# A helical minibinder against the KH-like domain of GTPase Der

The site on the KH-like domain of the GTPase Der from Chlorobium luteolum posed a problem of mixed chemistry. Aromatic and aliphatic side chains lay exposed on its strands, among lysine, arginine, glutamate and small hydroxyl-bearing residues. A binder had to cover the nonpolar surface while accommodating polar groups that would otherwise be surrounded by water. All structures and binding effects described here were computed, not measured.

Target sequence: RKISTSALNRFLEEALAANHPSTRTGKELKIKYMTQIEAPWPVFAFFCNNPELVQTNFRKFLENKLREKFSLEGVTISLRFMQK

Starting binder, 71 residues: MTPEEQLDQLFVRVAEAQERLEAAGRLTPAVQREVSYLLDAVIGLFRGNESDETKRRLIARYRARLRAAMA

Folding the sequences together gives this model.
């Protein structure tokens, strides 16, 4: 099943408004946009200024929100964070 | 296919191209800048109010730029 890039980016805006990511170094993590890339299971690519700043708790937050929003509970999904 | 569907395909293709270029060791700073420009440009068309005609013209231009970046 393919979720449109438009729907995913509306989701991203809402998720970031609800829980803006923080980092231990004080450097700002900015996630600009996302999409679903083609794969045998759902793989979501997020484009950000520095993938190394993504903390485990924020990754879990995004994963849980994706599952809730798009009815993916119990589905194996992968999140990839790519530098732009 | 609608311009929105074409934009979705194009965005995915740019993202996949970035992965391939990185894996091949071809994601130089210049290529990275071009790919980043294309990602920004395509998402801008998703959010913008350009006519379908303008969207089709820009999509064609961005596809050509992606092909050039991958050559």
């Amino acid at each position: 099943r393919k979720i449109s890039t438009s729907a995913l980016n509306r989701f991203l805006e809402e998720a970031l408004a609800a829980n803006h990511p923080s980092t231990r170094t004080g450097k700002e993590l900015k996630i600009k946009y996302m999409t679903q890339i083609e794969a045998p299971w759902p793989v979501f690519a997020f484009f950000c200024n520095n993938p190394e700043l993504v903390q485990t708790n924020f990754r879990k937050f995004l994963e849980n929100k994706l599952r809730e929003k798009f009815s993916l509970e119990g589905v194996t999904i992968s999140l990839r964070f790519m530098q732009k | 296919m609608t311009p929105e569907e074409q934009l979705d395909q194009l965005f995915v293709r740019v993202a996949e191209a970035q992965e391939r270029l990185e894996a091949a060791g071809r994601l130089t700073p210049a290529v990275q800048r071009e790919v980043s420009y294309l990602l920004d440009a395509v998402i801008g068309l998703f959010r913008g109010n350009e006519s379908d005609e303008t969207k089709r013209r820009l999509i064609a231009r961005y596809r050509a730029r992606l092909r050039a970046a991958m050559a």

Each round made one swap in the current lead, the best design up to that point, and was judged against it.

## The exposed face of the strands

In round 1, Gln18→Ile was predicted to bind more weakly than the starting design. Gln18, in the binder's first helix, had rested against target Met82 and hydrogen-bonded to the backbone of target Gln83. The variant could not be placed reliably, but an isoleucine side chain cannot form that bond, which may explain the loss.

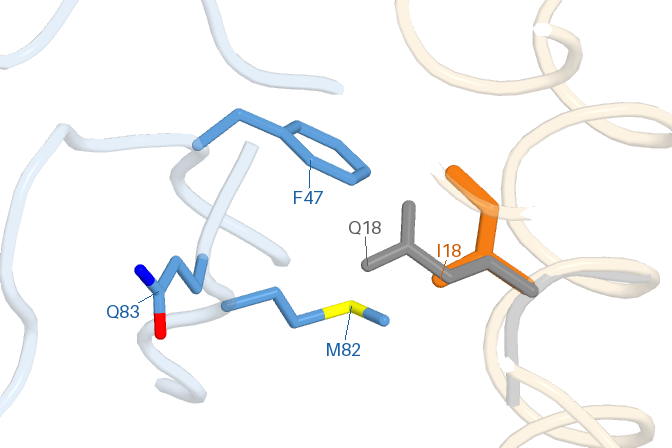
Gln18→Ile laid onto the earlier pose, with the old side chain in gray, the new one in orange, and target Phe47, Met82 and Gln83 in blue. Dashes in these pictures mark polar contacts in a single prediction; only those that persist from model to model count as bonds in the text.

Round 2 tried Phe11→Ile, which was inferior by the score. The phenylalanine, also in helix 1, had lain against target Thr5, Tyr33 and Thr35. No dependable model of the new complex emerged; a shorter, branched side chain probably could not span the same surface.

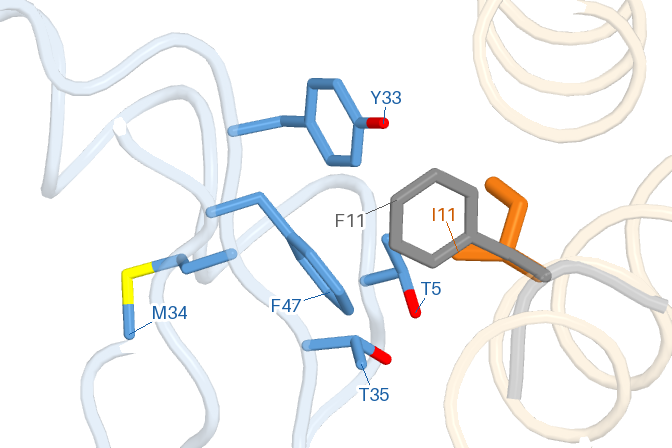
Phe11→Ile among target Thr5, Tyr33, Met34, Thr35 and Phe47.

With Ile43→Met in round 3, predicted binding was much stronger, and the variant became the current lead. Both side chains reached from helix 2 to target Tyr33, so the contacts alone did not explain the gain. Methionine is unbranched and flexible, and may have settled against the aromatic ring more comfortably than isoleucine.

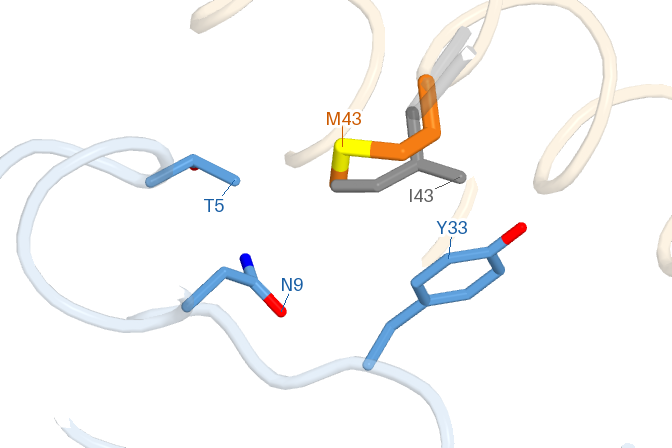
Ile43→Met beside target Thr5, Asn9 and Tyr33.

## Around the target's Lys2, Thr5 and Tyr33

Val12→Thr, in round 4, left predicted binding about the same. The valine in helix 1 had only grazed target Lys2, Thr5, Thr35, Gln36 and Ile37, whereas threonine hydrogen-bonded to Lys2 and Thr35. Those bonds may merely have repaid the cost of taking a hydroxyl out of water. Val12 stayed.

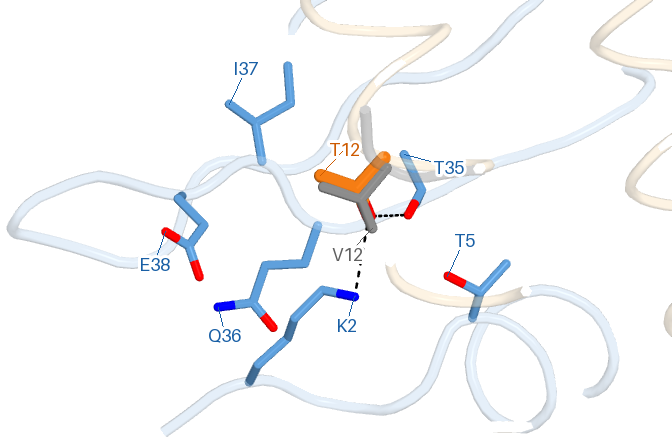
Val12→Thr with target Lys2, Thr5 and the stretch from Thr35 to Glu38.

Round 5 introduced Met43→His, and the variant was predicted to bind far more weakly. Methionine had leaned on target Tyr33, while the histidine design had no trustworthy placement. A rigid, polar ring was presumably a poor substitute for a pliable nonpolar chain.

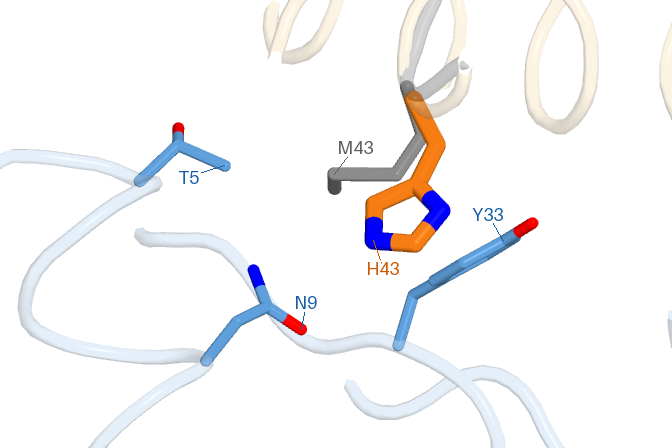
Met43→His laid onto the earlier pose, near target Thr5, Asn9 and Tyr33.

In round 6, Asp8→Ser was about level with the current lead by the score and was not adopted. Asp8, in helix 1, had formed a salt bridge with target Lys2, touched target Ser4 and Thr5, and hydrogen-bonded to the backbone and side chain of Thr5. Serine only brushed Thr5. Elsewhere, binder Ser36 came against target Lys84, and binder Arg47 lost its salt bridge with target Glu13. The aspartate's network was apparently worth less than its appearance suggested.

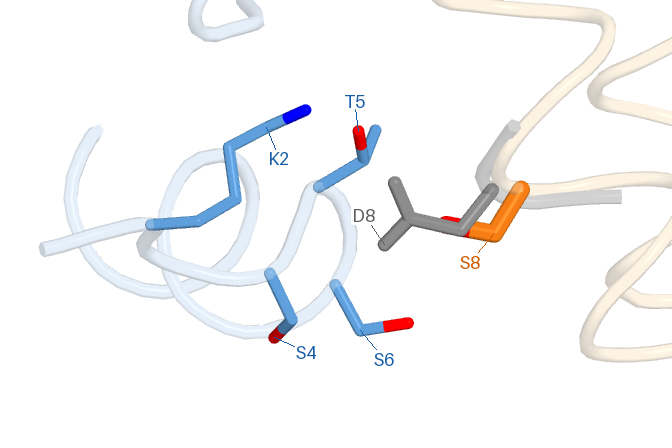
Asp8→Ser facing target Lys2, Ser4, Thr5 and Ser6.

Asp8→Asn followed in round 7, and predicted binding was weaker. The neutral amide kept the hydrogen bonds and packing with target Thr5 but lost the bridge to Lys2 and the contact with Ser4. Serine had given up these too without penalty, so the contacts did not account for the result.

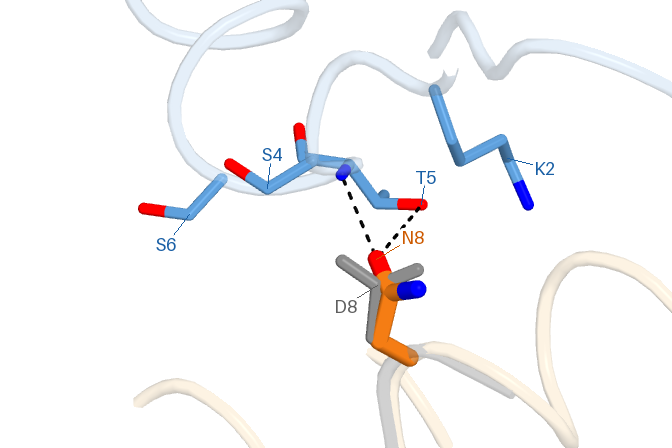
Asp8→Asn next to target Lys2, Ser4, Thr5 and Ser6.

Round 8 tested Met43→Arg, which was far inferior by the score. Where methionine had packed against target Tyr33, the arginine variant's binding geometry was uncertain. Arginine is long and flexible too, but its bulky charged tip was probably costly to bury there.

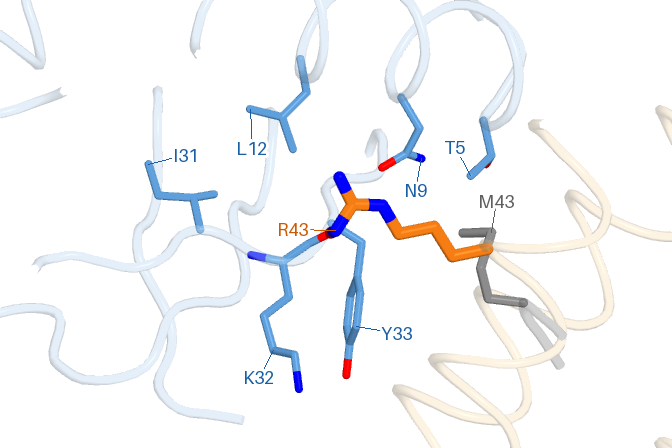
Met43→Arg with target Thr5, Asn9, Leu12, Ile31, Lys32 and Tyr33.

## The rim of the site

In round 9, Leu27→Phe was predicted to bind more tightly, and it joined Met43 in the current lead. The leucine, in a binder loop, had made no lasting contact with the target, and phenylalanine only just reached target Gln83. So light a touch hardly explained the gain, and an effect on the binder's own loop was also possible.

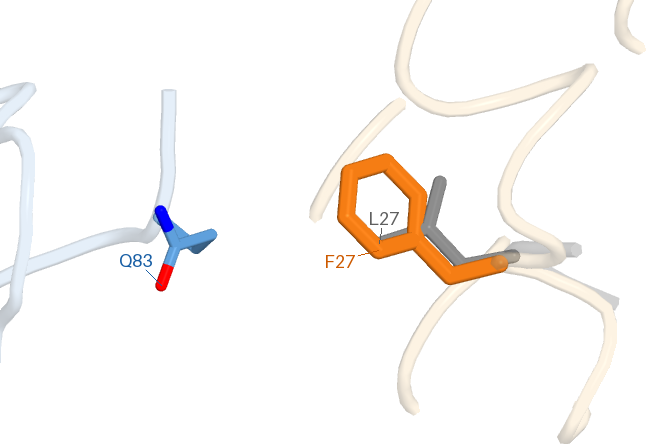
Leu27→Phe near target Gln83.

Glu16→Arg in round 10 made no appreciable difference to predicted binding, so Glu16 remained. Either residue in this helix 1 position lay against target Ile37 and hydrogen-bonded to the backbone of target Glu38. Those contacts survived a charge reversal, suggesting that the sign of the charge mattered little.

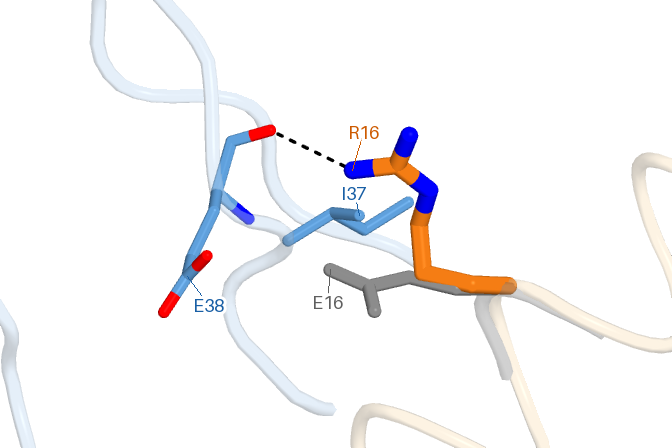
Glu16→Arg alongside target Ile37 and Glu38.

With Ser36→Ile in round 11, predicted binding was much weaker. The serine in helix 2 had sat against target Lys84 and hydrogen-bonded to it. The variant yielded no convincing arrangement, but isoleucine removed the hydroxyl and may have crowded the lysine with nonpolar bulk.

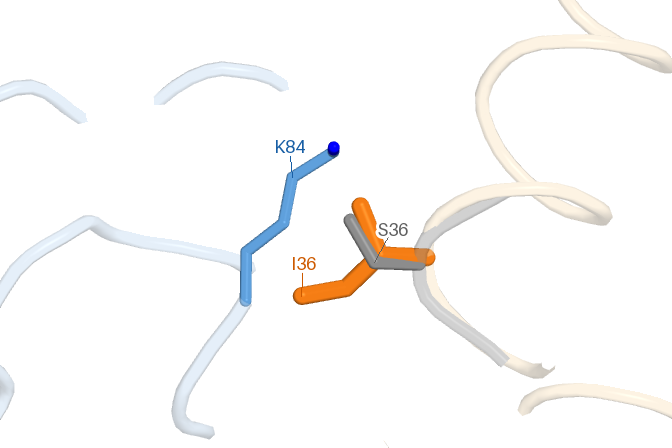
Ser36→Ile laid onto the earlier pose, beside target Lys84.

Round 12 made the swap Phe46→Met, which was superior by the score and was carried forward with Phe27 and Met43. Phenylalanine had touched target Ser6 from helix 2, whereas methionine lay against target Thr5. The flexible chain may have found a closer fit on threonine, whose methyl group offers nonpolar surface that serine lacks.

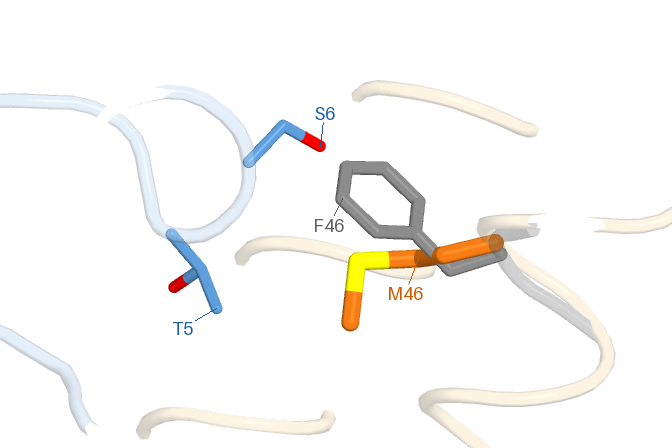
Phe46→Met next to target Thr5 and Ser6.

## The target's lysines and the aromatic patch

Asp40→Ser, in round 13, was predicted to bind far more weakly. Asp40, in helix 2, had formed salt bridges with target Lys32 and Lys84 and a hydrogen bond with target Tyr33. Serine hydrogen-bonded to Tyr33 and Lys84, and binder Met46 gained a contact with target Ser6, but the salt bridges were gone. Neutral hydrogen bonds apparently could not replace a negative charge between the lysines.

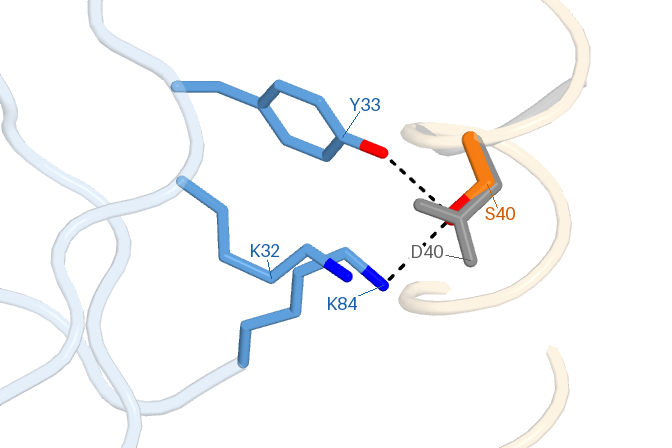
Asp40→Ser among target Lys32, Tyr33 and Lys84.

Round 14 tried Asp8→Lys, and predicted binding was much weaker. The aspartate had paired with target Lys2 and hydrogen-bonded to target Thr5; the lysine variant could not be positioned with confidence. Since neutral serine had been tolerated, the likely cause was repulsion from Lys2 or the longer chain's bulk, more than the missing salt bridge.

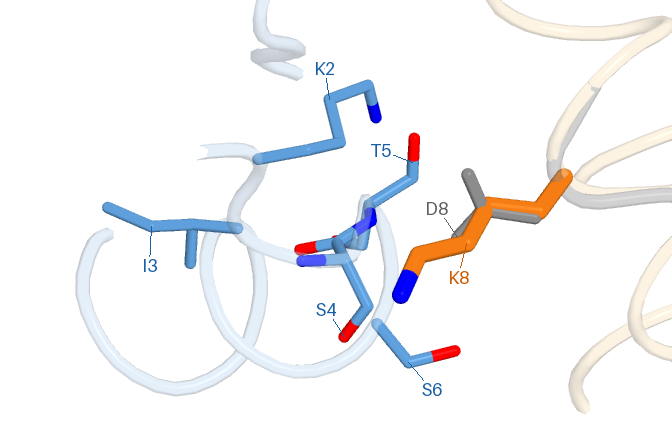
Asp8→Lys laid onto the earlier pose, with target residues Lys2 through Ser6.

In round 15, Met43→Ala was inferior by the score. Alanine still touched target Tyr33, and binder Met46 picked up a contact with target Ser6. A methyl group probably covered less of the ring than methionine had, while avoiding the polarity and bulk of histidine and arginine, which had cost more.

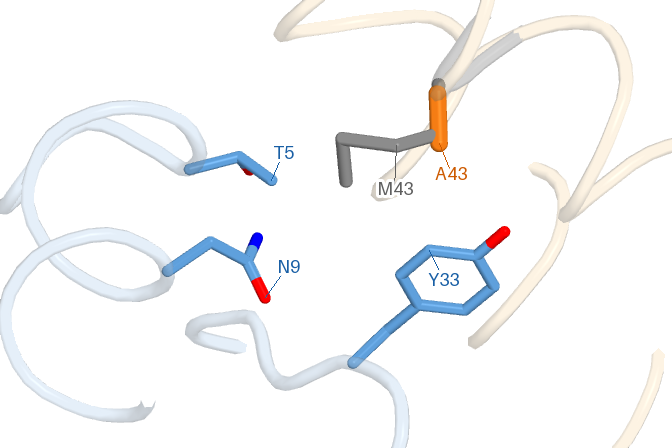
Met43→Ala facing target Thr5, Asn9 and Tyr33.

Asp8→Asn returned in round 16, now alongside Phe27 and Met46, and predicted binding was essentially unchanged. Asparagine again lost the bridge to target Lys2 and the contact with Ser4, and kept its packing and hydrogen bonding with Thr5. This time it also bonded to the side chain and backbone of target Ser6, and its own backbone bonded to Thr5. These additions may explain the difference from round 7. The current lead kept Asp8.

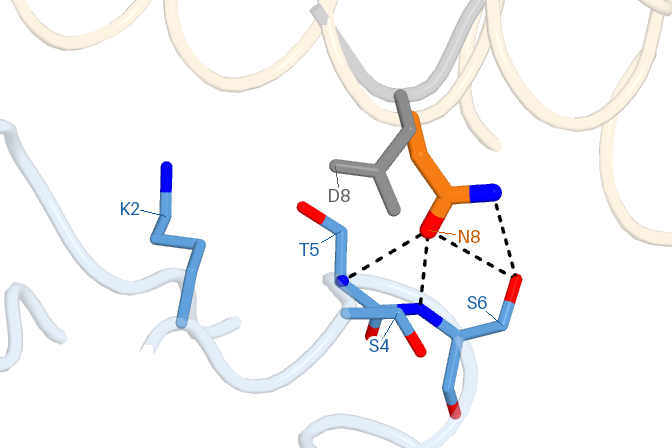
Asp8→Asn with target Lys2, Ser4, Thr5 and Ser6.

Round 17 introduced Phe11→Arg, which was far inferior by the score. In the current lead, the ring nestled among target Thr5, Tyr33, Thr35 and Phe47. The variant had no reliable bound structure, and a charged group was presumably ill suited to this largely nonpolar patch.

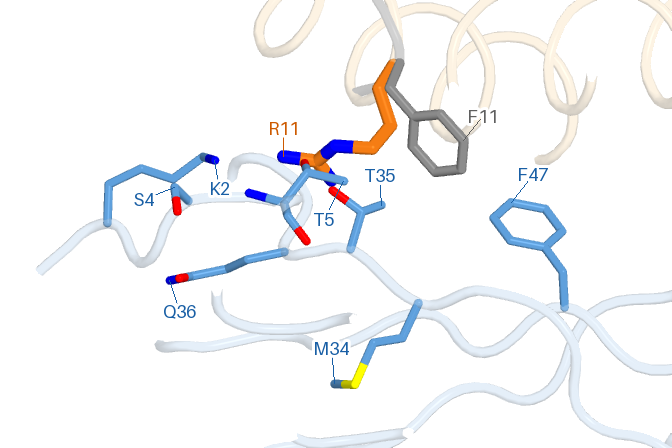
Phe11→Arg laid onto the earlier pose, with target residues including Thr5, Thr35 and Phe47.

Phe11→Leu, in round 18, was predicted to bind much more weakly. Leucine kept the contacts with target Thr5 and Thr35 but lost those with Tyr33 and Phe47. Binder Gln32 gained a hydrogen bond to the backbone of target Lys84, and binder Leu39 met the same lysine, without making up the deficit. Together with the isoleucine result, this suggested that the position needed an aromatic ring's reach and shape as well as nonpolar character.

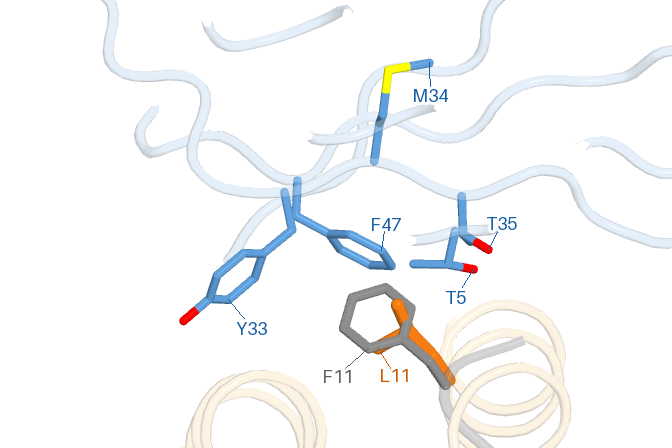
Phe11→Leu among target Thr5, Tyr33, Met34, Thr35 and Phe47.

With Asp40→Glu in round 19, predicted binding was far weaker. Glutamate kept the salt bridge with target Lys84 and lay against that residue and target Tyr33, but lost the bridge to Lys32 and the hydrogen bond to Tyr33. The charge was unchanged, so the extra methylene had probably carried the carboxylate out of position.

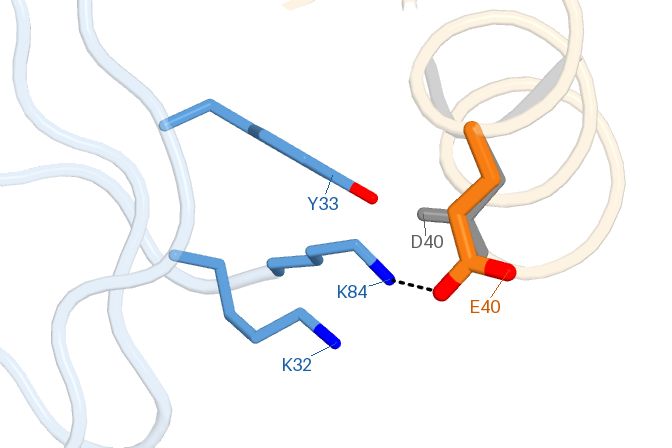
Asp40→Glu beside target Lys32, Tyr33 and Lys84.

## The whole interface

The best design was the lead from round 12, carrying Leu27→Phe/Ile43→Met/Phe46→Met. It was predicted to bind far more tightly than the starting design, and its interface was modelled with confidence.

Final sequence: MTPEEQLDQLFVRVAEAQERLEAAGRFTPAVQREVSYLLDAVMGLMRGNESDETKRRLIARYRARLRAAMA

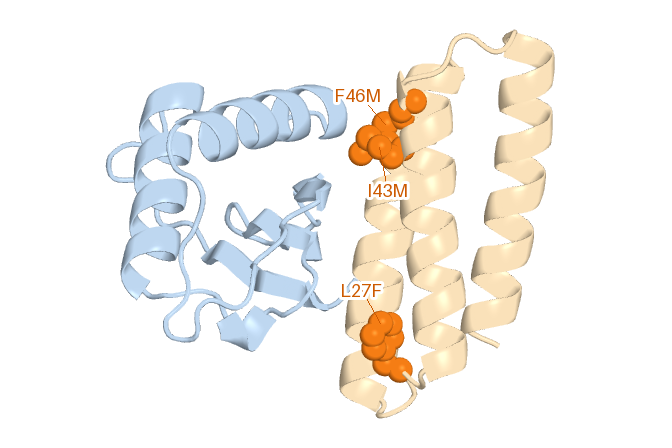
The final complex, with the target in pale blue, the binder in pale orange, and the side chains changed by Leu27→Phe/Ile43→Met/Phe46→Met as orange spheres.

The predictions favored a nonpolar centre over target Tyr33 and Phe47, with an aromatic ring at binder position 11 and a flexible methionine at 43. Binder Ala15 and Leu39 completed that patch, and Glu19 and Arg47 paired with target Arg80 and Glu13, though none of these was varied. At the rim, methionine at binder position 46 and phenylalanine at 27 were preferred.

Among the binder's polar residues, the predictions favored a short acid at 40, between target Lys32 and Lys84, along with the hydrogen-bonding Gln18 and Ser36. Positions 8, 12 and 16 tolerated some change without benefit. The choices to avoid were aliphatic or charged replacements at 11, polar, β-branched or very small side chains at 43, isoleucine at 18 or 36, a positive charge at 8, and a neutral or longer side chain at 40.